User: The target is ribosomal silencing factor RsfS from Leptotrichiaceae.

Target sequence: MEEIVKLVVDVIEDKKGMDIKVYDLKGRSPFFDYSILCTGSSTRNVEAIVQELKKSMPLIKGIEGQEESNWVLIDGGDVIVSVFTKDARDYYKLDEFYESV

Starting binder: PLEKLDKAIDDVFEAAEKGEEALTKAFQKLAEAIEEEKNKASKEEIEEFIKKVTKKLENKIENGFSGRKAIILIDEVIMALYEVLNK

The predicted pose of the binder on its target:
């Protein structure tokens, strides 16, 4: 199994991230193998999760949205990690897209 | 067919360069367009559209486009359209 996925999930859990979903996109997306979504309880919790992921992930190609911390996306190459506030997660509905396919 | 969706996708690419507020507004239009158009196109039209959008996205990435959120949102549209094909 993908050790990077387990590492990311463990970090999110340690920092009290909620509603963790791992979507396997192999064969469905030409761009990414995994999309991992989680919810922080506040923008500060989102920031804490993101900072710990930055320390722990072996590859980070880019990070978007840190200033607002409503949806922070970490590009780990084959894995994309999205850390949301609850309101942002409900708004962008990535779960529904991944599940409807 | 799927012209509103095609325009909304282009708008998401453009919004990614303008900031989070612009991306939020472009995504709203994208979500509306897919709901309106996904069930109105033939299976063949959807297959061709997926190829078109995938090509656009690949070209953007090859030309240095770095809007990762836009890439993800558009990839989600592609996956949603594949779901329509499987029904």
């Amino acid at each position: 199994m993908e050790e990077i996925v387990k590492l990311v999930v463990d970090v999110i859990e340690d920092k009290k991230g909620m509603d963790i979903k791992v979507y396997d996109l192999k064969g469905r997306s030409p761009f990414f193998d995994y999309s991992i979504l989680c919810t922080g309880s506040s923008t500060r919790n989102v920031e804490a999760i993101v900072q710990e992921l930055k320390k722990s992930m072996p590859l980070i190609k880019g990070i978007e949205g840190q200033e607002e911390s409503n949806w922070v996306l970490i590009d780990g190459g084959d894995v994309i990690v999205s850390v949301f506030t609850k309101d942002a997660r409900d708004y962008y509905k990535l779960d529904e897209f991944y599940e409807s396919v | 067919p799927l012209e509103k969706l095609d325009k909304a996708i282009d708008d998401v690419f453009e919004a990614a360069e303008k900031g989070e507020e612009a991306l939020t507004k472009a995504f709203q239009k994208l979500a509306e367009a897919i709901e309106e158009e996904k069930n109105k196109a033939s299976k063949e039209e959807i297959e061709e559209f997926i190829k078109k959008v995938t090509k656009k996205l690949e070209n953007k990435i090859e030309n240095g486009f770095s809007g990762r959120k836009a890439i993800i949102l558009i990839d989600e549209v592609i996956m949603a359209l594949y779901e329509v094909l499987n029904k």

All structures and outcomes here are computed predictions, not measurements.

The first mutant is T24K+K69L. Binder T24, in helix 2, hydrogen-bonds to target Y91 and Y92, while K69, in helix 4, lies against target E64, W71 and L73. Explain what the pair does to binding.

Expert: It is predicted to impair binding severely, so the starting design remains the baseline. No reliable bound arrangement emerges. Losing the hydrogen bond from K69 to the backbone of target W71 may matter, but either mutation could be responsible.

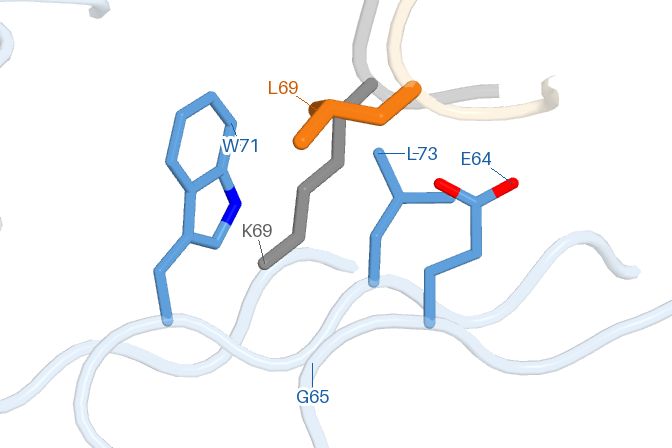
K69L beside target E64, W71 and L73, with the old side chain gray, the new one orange and target residues blue. Here and below, any dashes link polar atoms that lie close in one sampled model; a bond that most other predictions lack is treated as absent in the text.

User: Binder R68, in helix 4, forms salt bridges with target E64 and D75, and neighboring K69 contacts target W71. Determine whether binding rises after R68S+K69L.

Expert: No, predicted binding falls sharply, and the binder cannot be placed with confidence. Removing two positive side chains beside an acidic patch is a plausible cause, though K69L is also common to both mutants so far.

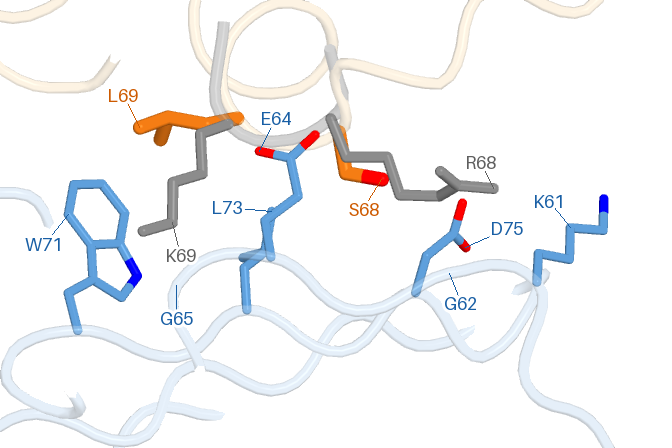
R68S+K69L with target K61, E64, W71, L73 and D75.

User: Binder E20, in helix 2, sits near the like-charged target E68. E76, in helix 4, touches target L94 and F97 and hydrogen-bonds to Y98. Does E20H+E76K leave binding intact?

Expert: Yes, modelled binding is essentially untouched, and the baseline stays. H20 and K76 meet the same neighbors, without the charge repulsion or the hydrogen bond. Those two changes may cancel, or both may be minor.

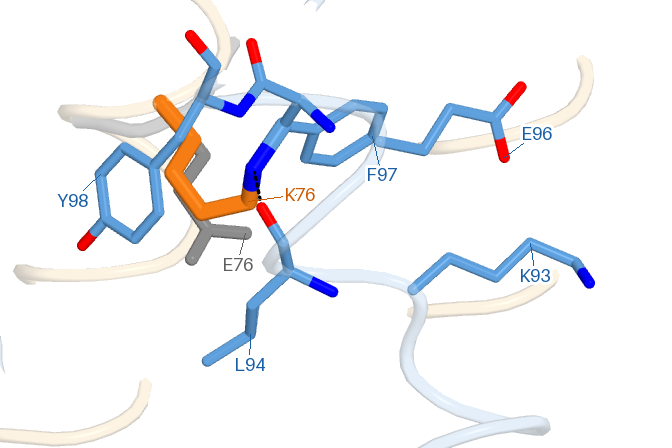
E76K near target L94, F97 and Y98.

User: In helix 4, binder R68 pairs with target E64 and D75, and E83 rests on target V101. Explain what R68P+E83V does to binding.

Expert: It leaves predicted binding about unchanged and is not kept. P68 touches target E64, L73 and D75 without salt bridges, and V83 still meets target V101. The arginine appears dispensable in this pairing.

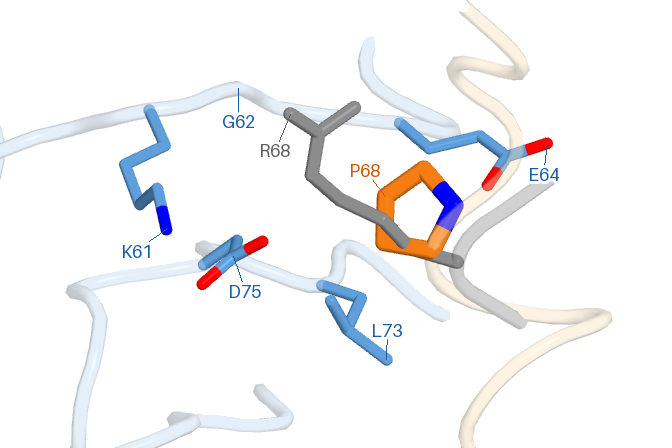
R68P beside target E64, L73 and D75.

User: Binder I34, in helix 2, only grazes target F97. Determine whether binding rises after I34Y.

Expert: No, it stays flat in the prediction, and the baseline holds. Y34 finds no consistent target contact, which probably explains why the larger ring adds nothing here.

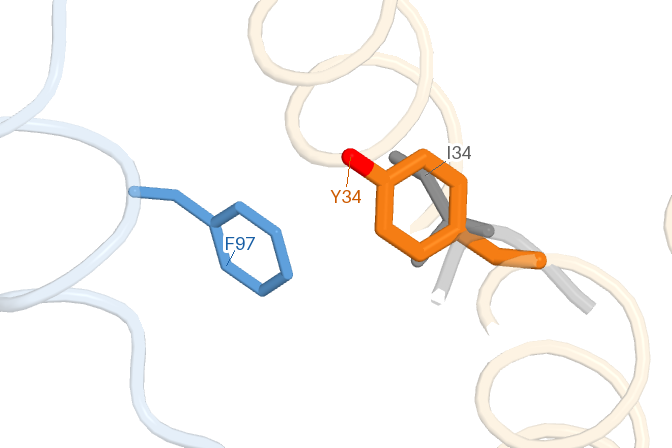
I34Y with target F97.

User: Binder T24 hydrogen-bonds to target Y91 and Y92, and E83 leans on target V101. Does T24K+E83G leave binding intact?

Expert: Yes, and it improves predicted binding, becoming the baseline. K24 keeps its contacts with target Y91 but loses the bond to Y92, which binder L73 now touches. G83 hardly reaches target V101. Both mutations make the binder less negative, which may suit this acidic target. The result also casts suspicion on K69L in the first mutant.

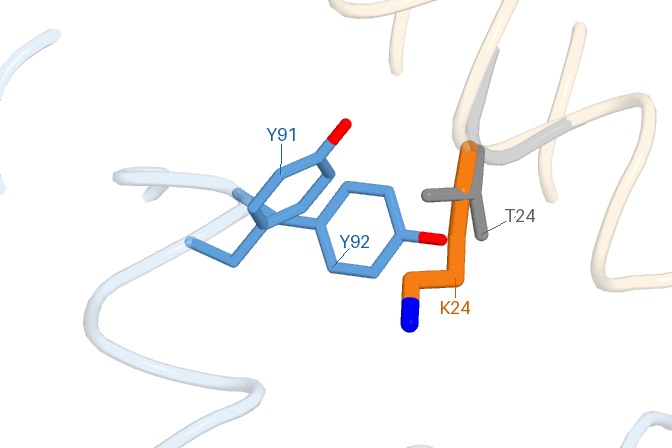
T24K beside target Y91 and Y92.

User: Binder S66, in a loop, brushes target E64, and G83 has similarly faint contact with target V101. Explain what S66T+G83V does to binding.

Expert: Computed binding is much the same, so neither is kept. T66 stays marginal, while V83 restores packing against target V101. That contact seems to count for little, and glycine does not appear necessary.

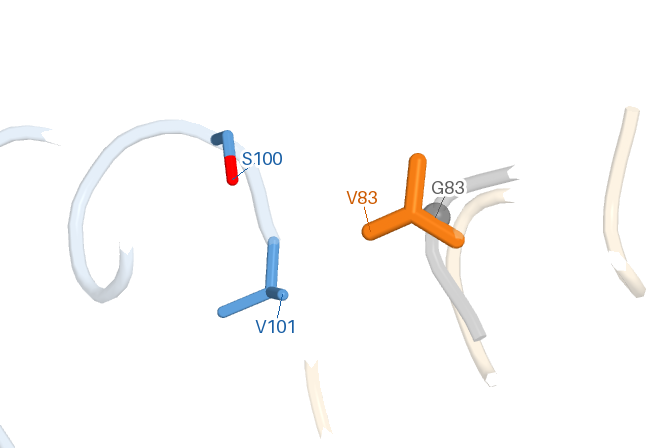
G83V near target S100 and V101.

User: Binder L57, in helix 3, lies against target F31. Determine whether binding rises after L57V.

Expert: No, predicted binding stays level, and L57 remains. V57 still touches target F31, binder I71 replaces I61 against that ring, and binder T54 reaches target P30. The hydrophobic patch apparently adjusts to a smaller side chain.

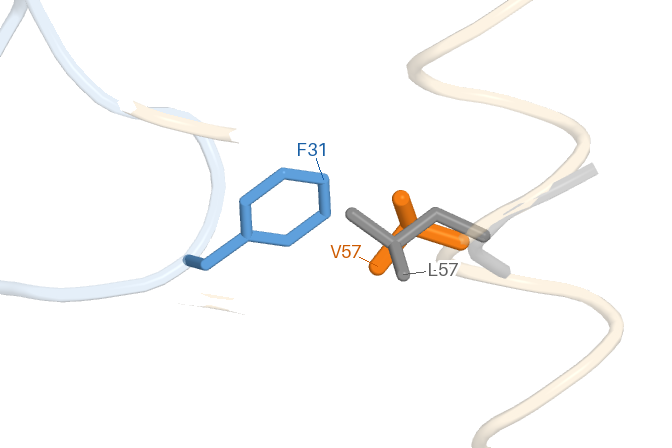
L57V against target F31.

User: Binder K69 contacts target E64, W71 and L73. The binder's own D75, in helix 4, hydrogen-bonds to target S29 and touches F31. Does K69D+D75Y leave binding intact?

Expert: No, it is expected to impair binding badly and is dropped. No dependable complex is predicted. Aspartate could repel target E64, and tyrosine could crowd the target's S29 loop, but their effects cannot be separated.

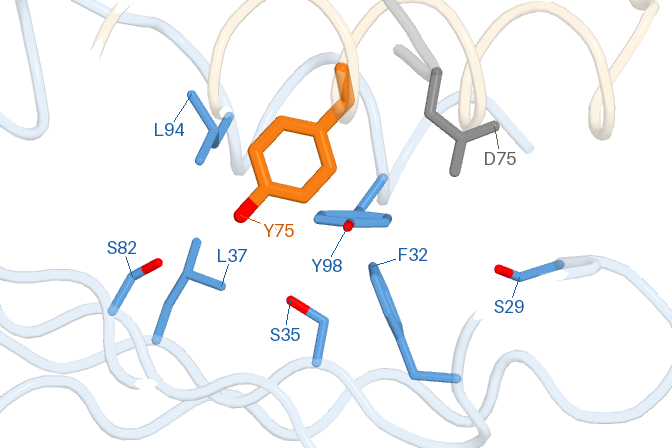
D75Y with target S29, F32, L94 and Y98.

User: Binder E20 lies by target E68, while R68 forms a salt bridge with target D75 and bonds to the backbone of target K61. Explain what E20N+R68S does to binding.

Expert: It impairs predicted binding, so the baseline stands. N20 hydrogen-bonds to target E68, and S68 to target E64 and D75. These bonds may not repay the loss of arginine's broader packing, some of which proline preserves. Binder L73 also loses target Y92.

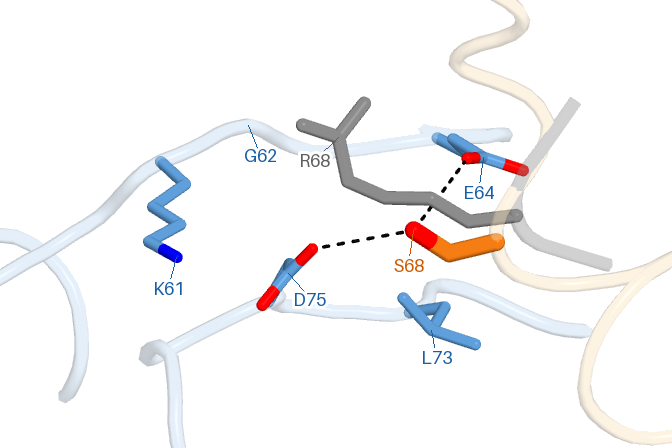
R68S beside target K61, E64, L73 and D75.

User: Binder E20 touches target E68, and E76 sits against target L94 and F97. Determine whether binding rises after E20L+E76K.

Expert: No, computed binding falls, and the pair is set aside. The binder's placement is too uncertain for contacts to explain why. Since E76K is tolerated alongside E20H, the leucine or the changed baseline may be responsible.

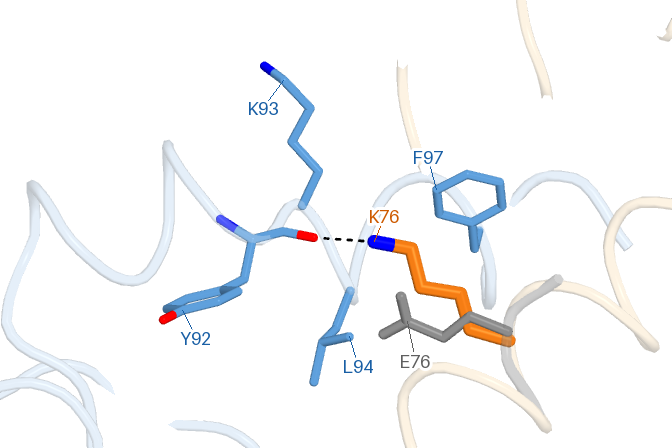
E76K near target Y92, L94 and F97.

User: Binder I34 has no stable target contact, while I72, in helix 4, nestles among target F32, W71, L73, I80 and L94. Does I34Y+I72V leave binding intact?

Expert: Yes, and predicted binding improves, making this the baseline. V72 retains target F32, L73 and L94, while binder Y34 and V77 now reach target F97. I34Y alone is neutral on the starting design, so perhaps the smaller valine lets the binder settle where tyrosine becomes useful.

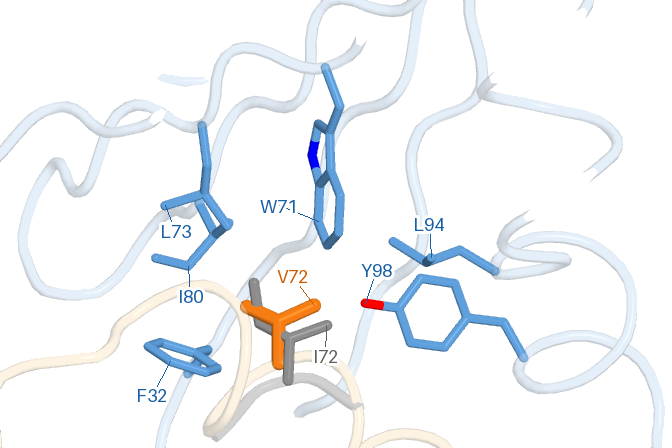
I72V among target F32, W71, L73, I80 and L94.

User: Binder E76 now lies against target L94, F97 and Y98. Explain what E76S does to binding.

Expert: It greatly enhances predicted binding and joins the baseline. S76 keeps contact with target F97 and Y98 and gives up L94. Burying a long, charged side chain among hydrophobic residues is probably costly. Serine would ease that cost, whereas lysine, which brings no gain in either pairing, would not.

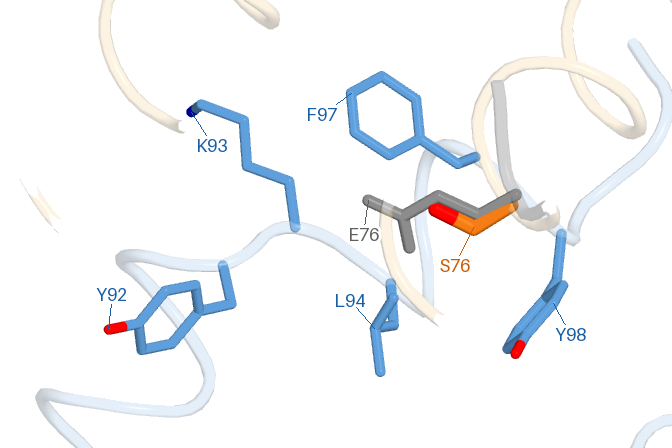
E76S beside target L94, F97 and Y98.

User: Binder K24 contacts target Y91 and Y92, and M79, in helix 4, fits against target L25, R28, S29 and Y98. Determine whether binding rises after K24I+M79L.

Expert: No, it falls steeply in the prediction, and both are discarded. L79 keeps methionine's neighbors, but I24 and binder F27 both lose target Y91. That suggests a disturbed fit along helix 2, though leucine's shape could contribute too.

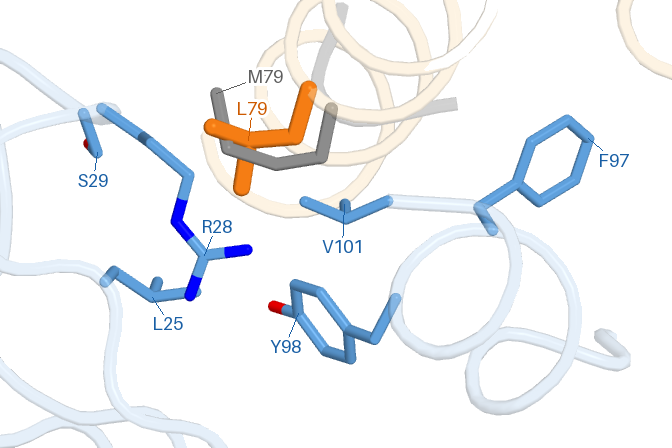
M79L with target L25, R28, S29 and Y98.

User: Binder E58, in helix 3, touches target F31, and R68 spans target K61, G62, E64, L73 and D75. Does E58D+R68H leave binding intact?

Expert: Yes, predicted binding is essentially untouched, and the baseline stays. D58 still meets target F31, and H68 replaces the salt bridge to target D75 with a hydrogen bond. Histidine seems to cover enough of the same surface to substitute.

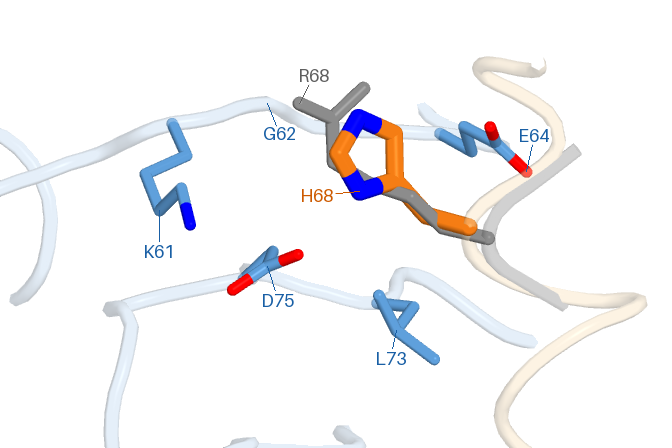
R68H beside target K61, G62, E64 and D75.

User: Binder L57 and D75 both touch target F31, and that aspartate also bonds to target S29. Explain what L57F+D75H does to binding.

Expert: It strongly impairs modelled binding and is not kept. Both new residues preserve those contacts, and H75 adds target F32, but binder K24, R68 and I71 each lose a contact. Extra bulk against this target loop may shift the binder, although neither mutation is isolated.

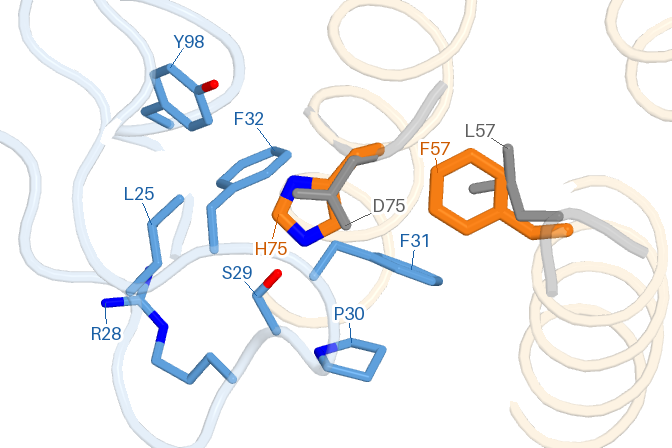
L57F+D75H with target S29, F31 and F32.

User: Binder F27, in helix 2, sits among target Y91, Y92 and F97. K69 lies along target E64, W71 and L73. Determine whether binding rises after F27K+K69L.

Expert: No, predicted binding falls far below the baseline, which stands. K27 bonds to the backbones of target Y91 and Y92 but loses F97. L69 loses packing against target E64 and the bond to W71. Putting a charge into an aromatic cluster is probably costly, and K69L again accompanies a large drop.

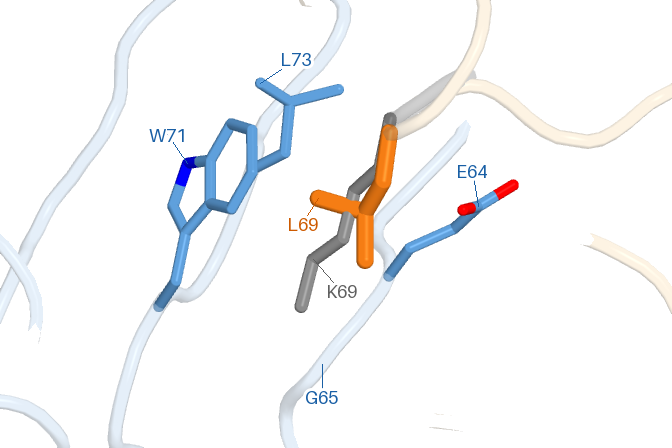
K69L near target E64, W71 and L73.

User: Binder Q28, in helix 2, just skims target Y91, while M79 contacts target L25, R28, S29 and Y98. Does Q28G+M79V leave binding intact?

Expert: Yes, and it improves computed binding, giving a new baseline. G28 remains peripheral, and V79 keeps the same neighbors. Binder I78 gains target P30, and binder D75 moves from target F31 to F32, while some packing is lost elsewhere. Compact valine may seat helix 4 better, but the gain belongs to the pair.

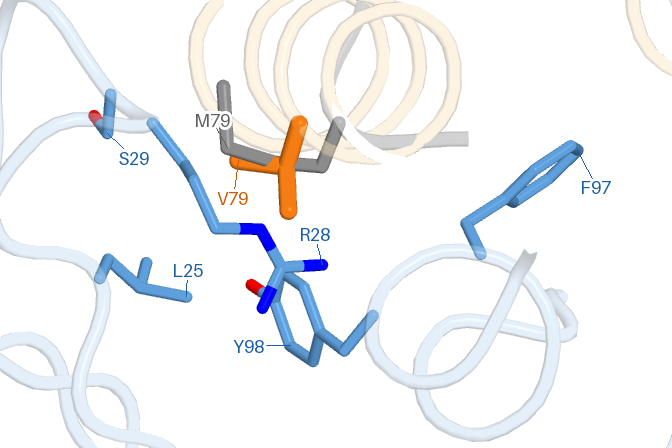
M79V among target L25, R28, S29 and Y98.

User: Binder K69 rests against target E64, W71 and L73 and bonds to the W71 backbone. Explain what K69I does to binding.

Expert: It leaves predicted binding about the same, so K69 stays. I69 loses that bond but packs against the same residues, and binder V72 gains target W71. Neither lysine's charge nor its bond seems essential here. Isoleucine may fit better than leucine, though K69L never appears alone.

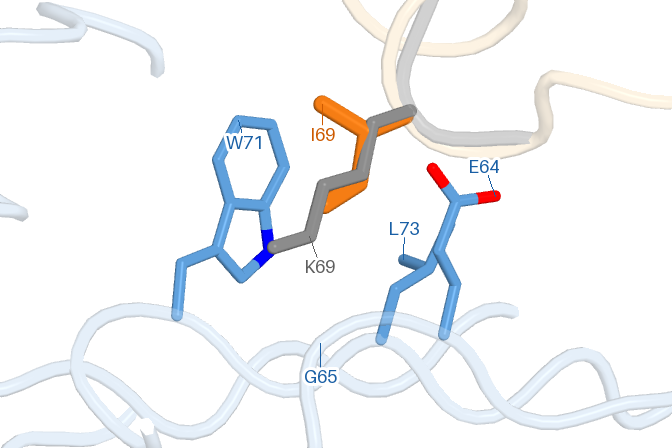
K69I beside target E64, W71 and L73.

User: Which design ranks highest overall?

Expert: The binder carrying T24K+Q28G+I34Y+I72V+E76S+M79V+E83G is predicted to bind far better than the start, with a confidently modelled interface.

Its sequence: PLEKLDKAIDDVFEAAEKGEEALKKAFGKLAEAYEEEKNKASKEEIEEFIKKVTKKLENKIENGFSGRKAIVLIDSVIVALYGVLNK

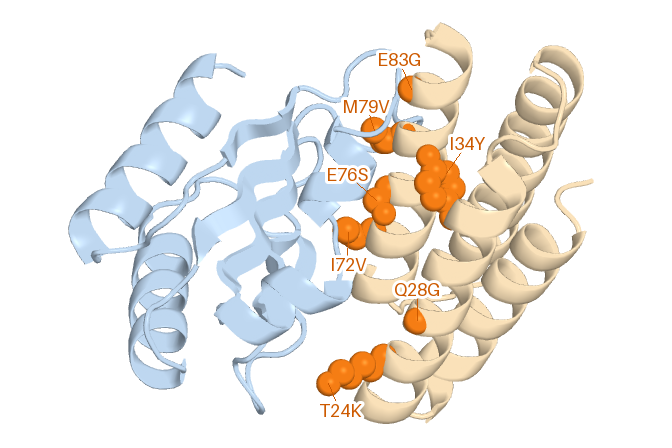
The final complex, with the target pale blue, the binder pale orange and side chains that differ from the start as orange spheres.

User: What does this target want from a binder?

Expert: The predictions favor compact side chains along binder helix 4. The clearest case is small, uncharged S76 against target F97 and Y98. V72, facing target F32, L73 and L94, and V79, facing target L25 and Y98, fit that pattern, though each arrives with a second mutation. On helix 2, the favored set is K24 with aromatic F27 and Y34, covering target Y91, Y92 and F97.

Binder position 68 appears to need packing across target E64 and D75, which arginine, histidine and proline can supply. Position 69 accepts lysine or isoleucine against target W71, position 57 accepts leucine or valine against target F31, and position 83 is permissive.

The predictions argue against a long, charged residue at binder position 76. On the less certain evidence of paired mutations, they also disfavor leucine or aspartate at 69, serine at 68, lysine at 27, losing contact with target Y91, and bulky rings at 57 and 75 beside the target's S29 to F32 loop.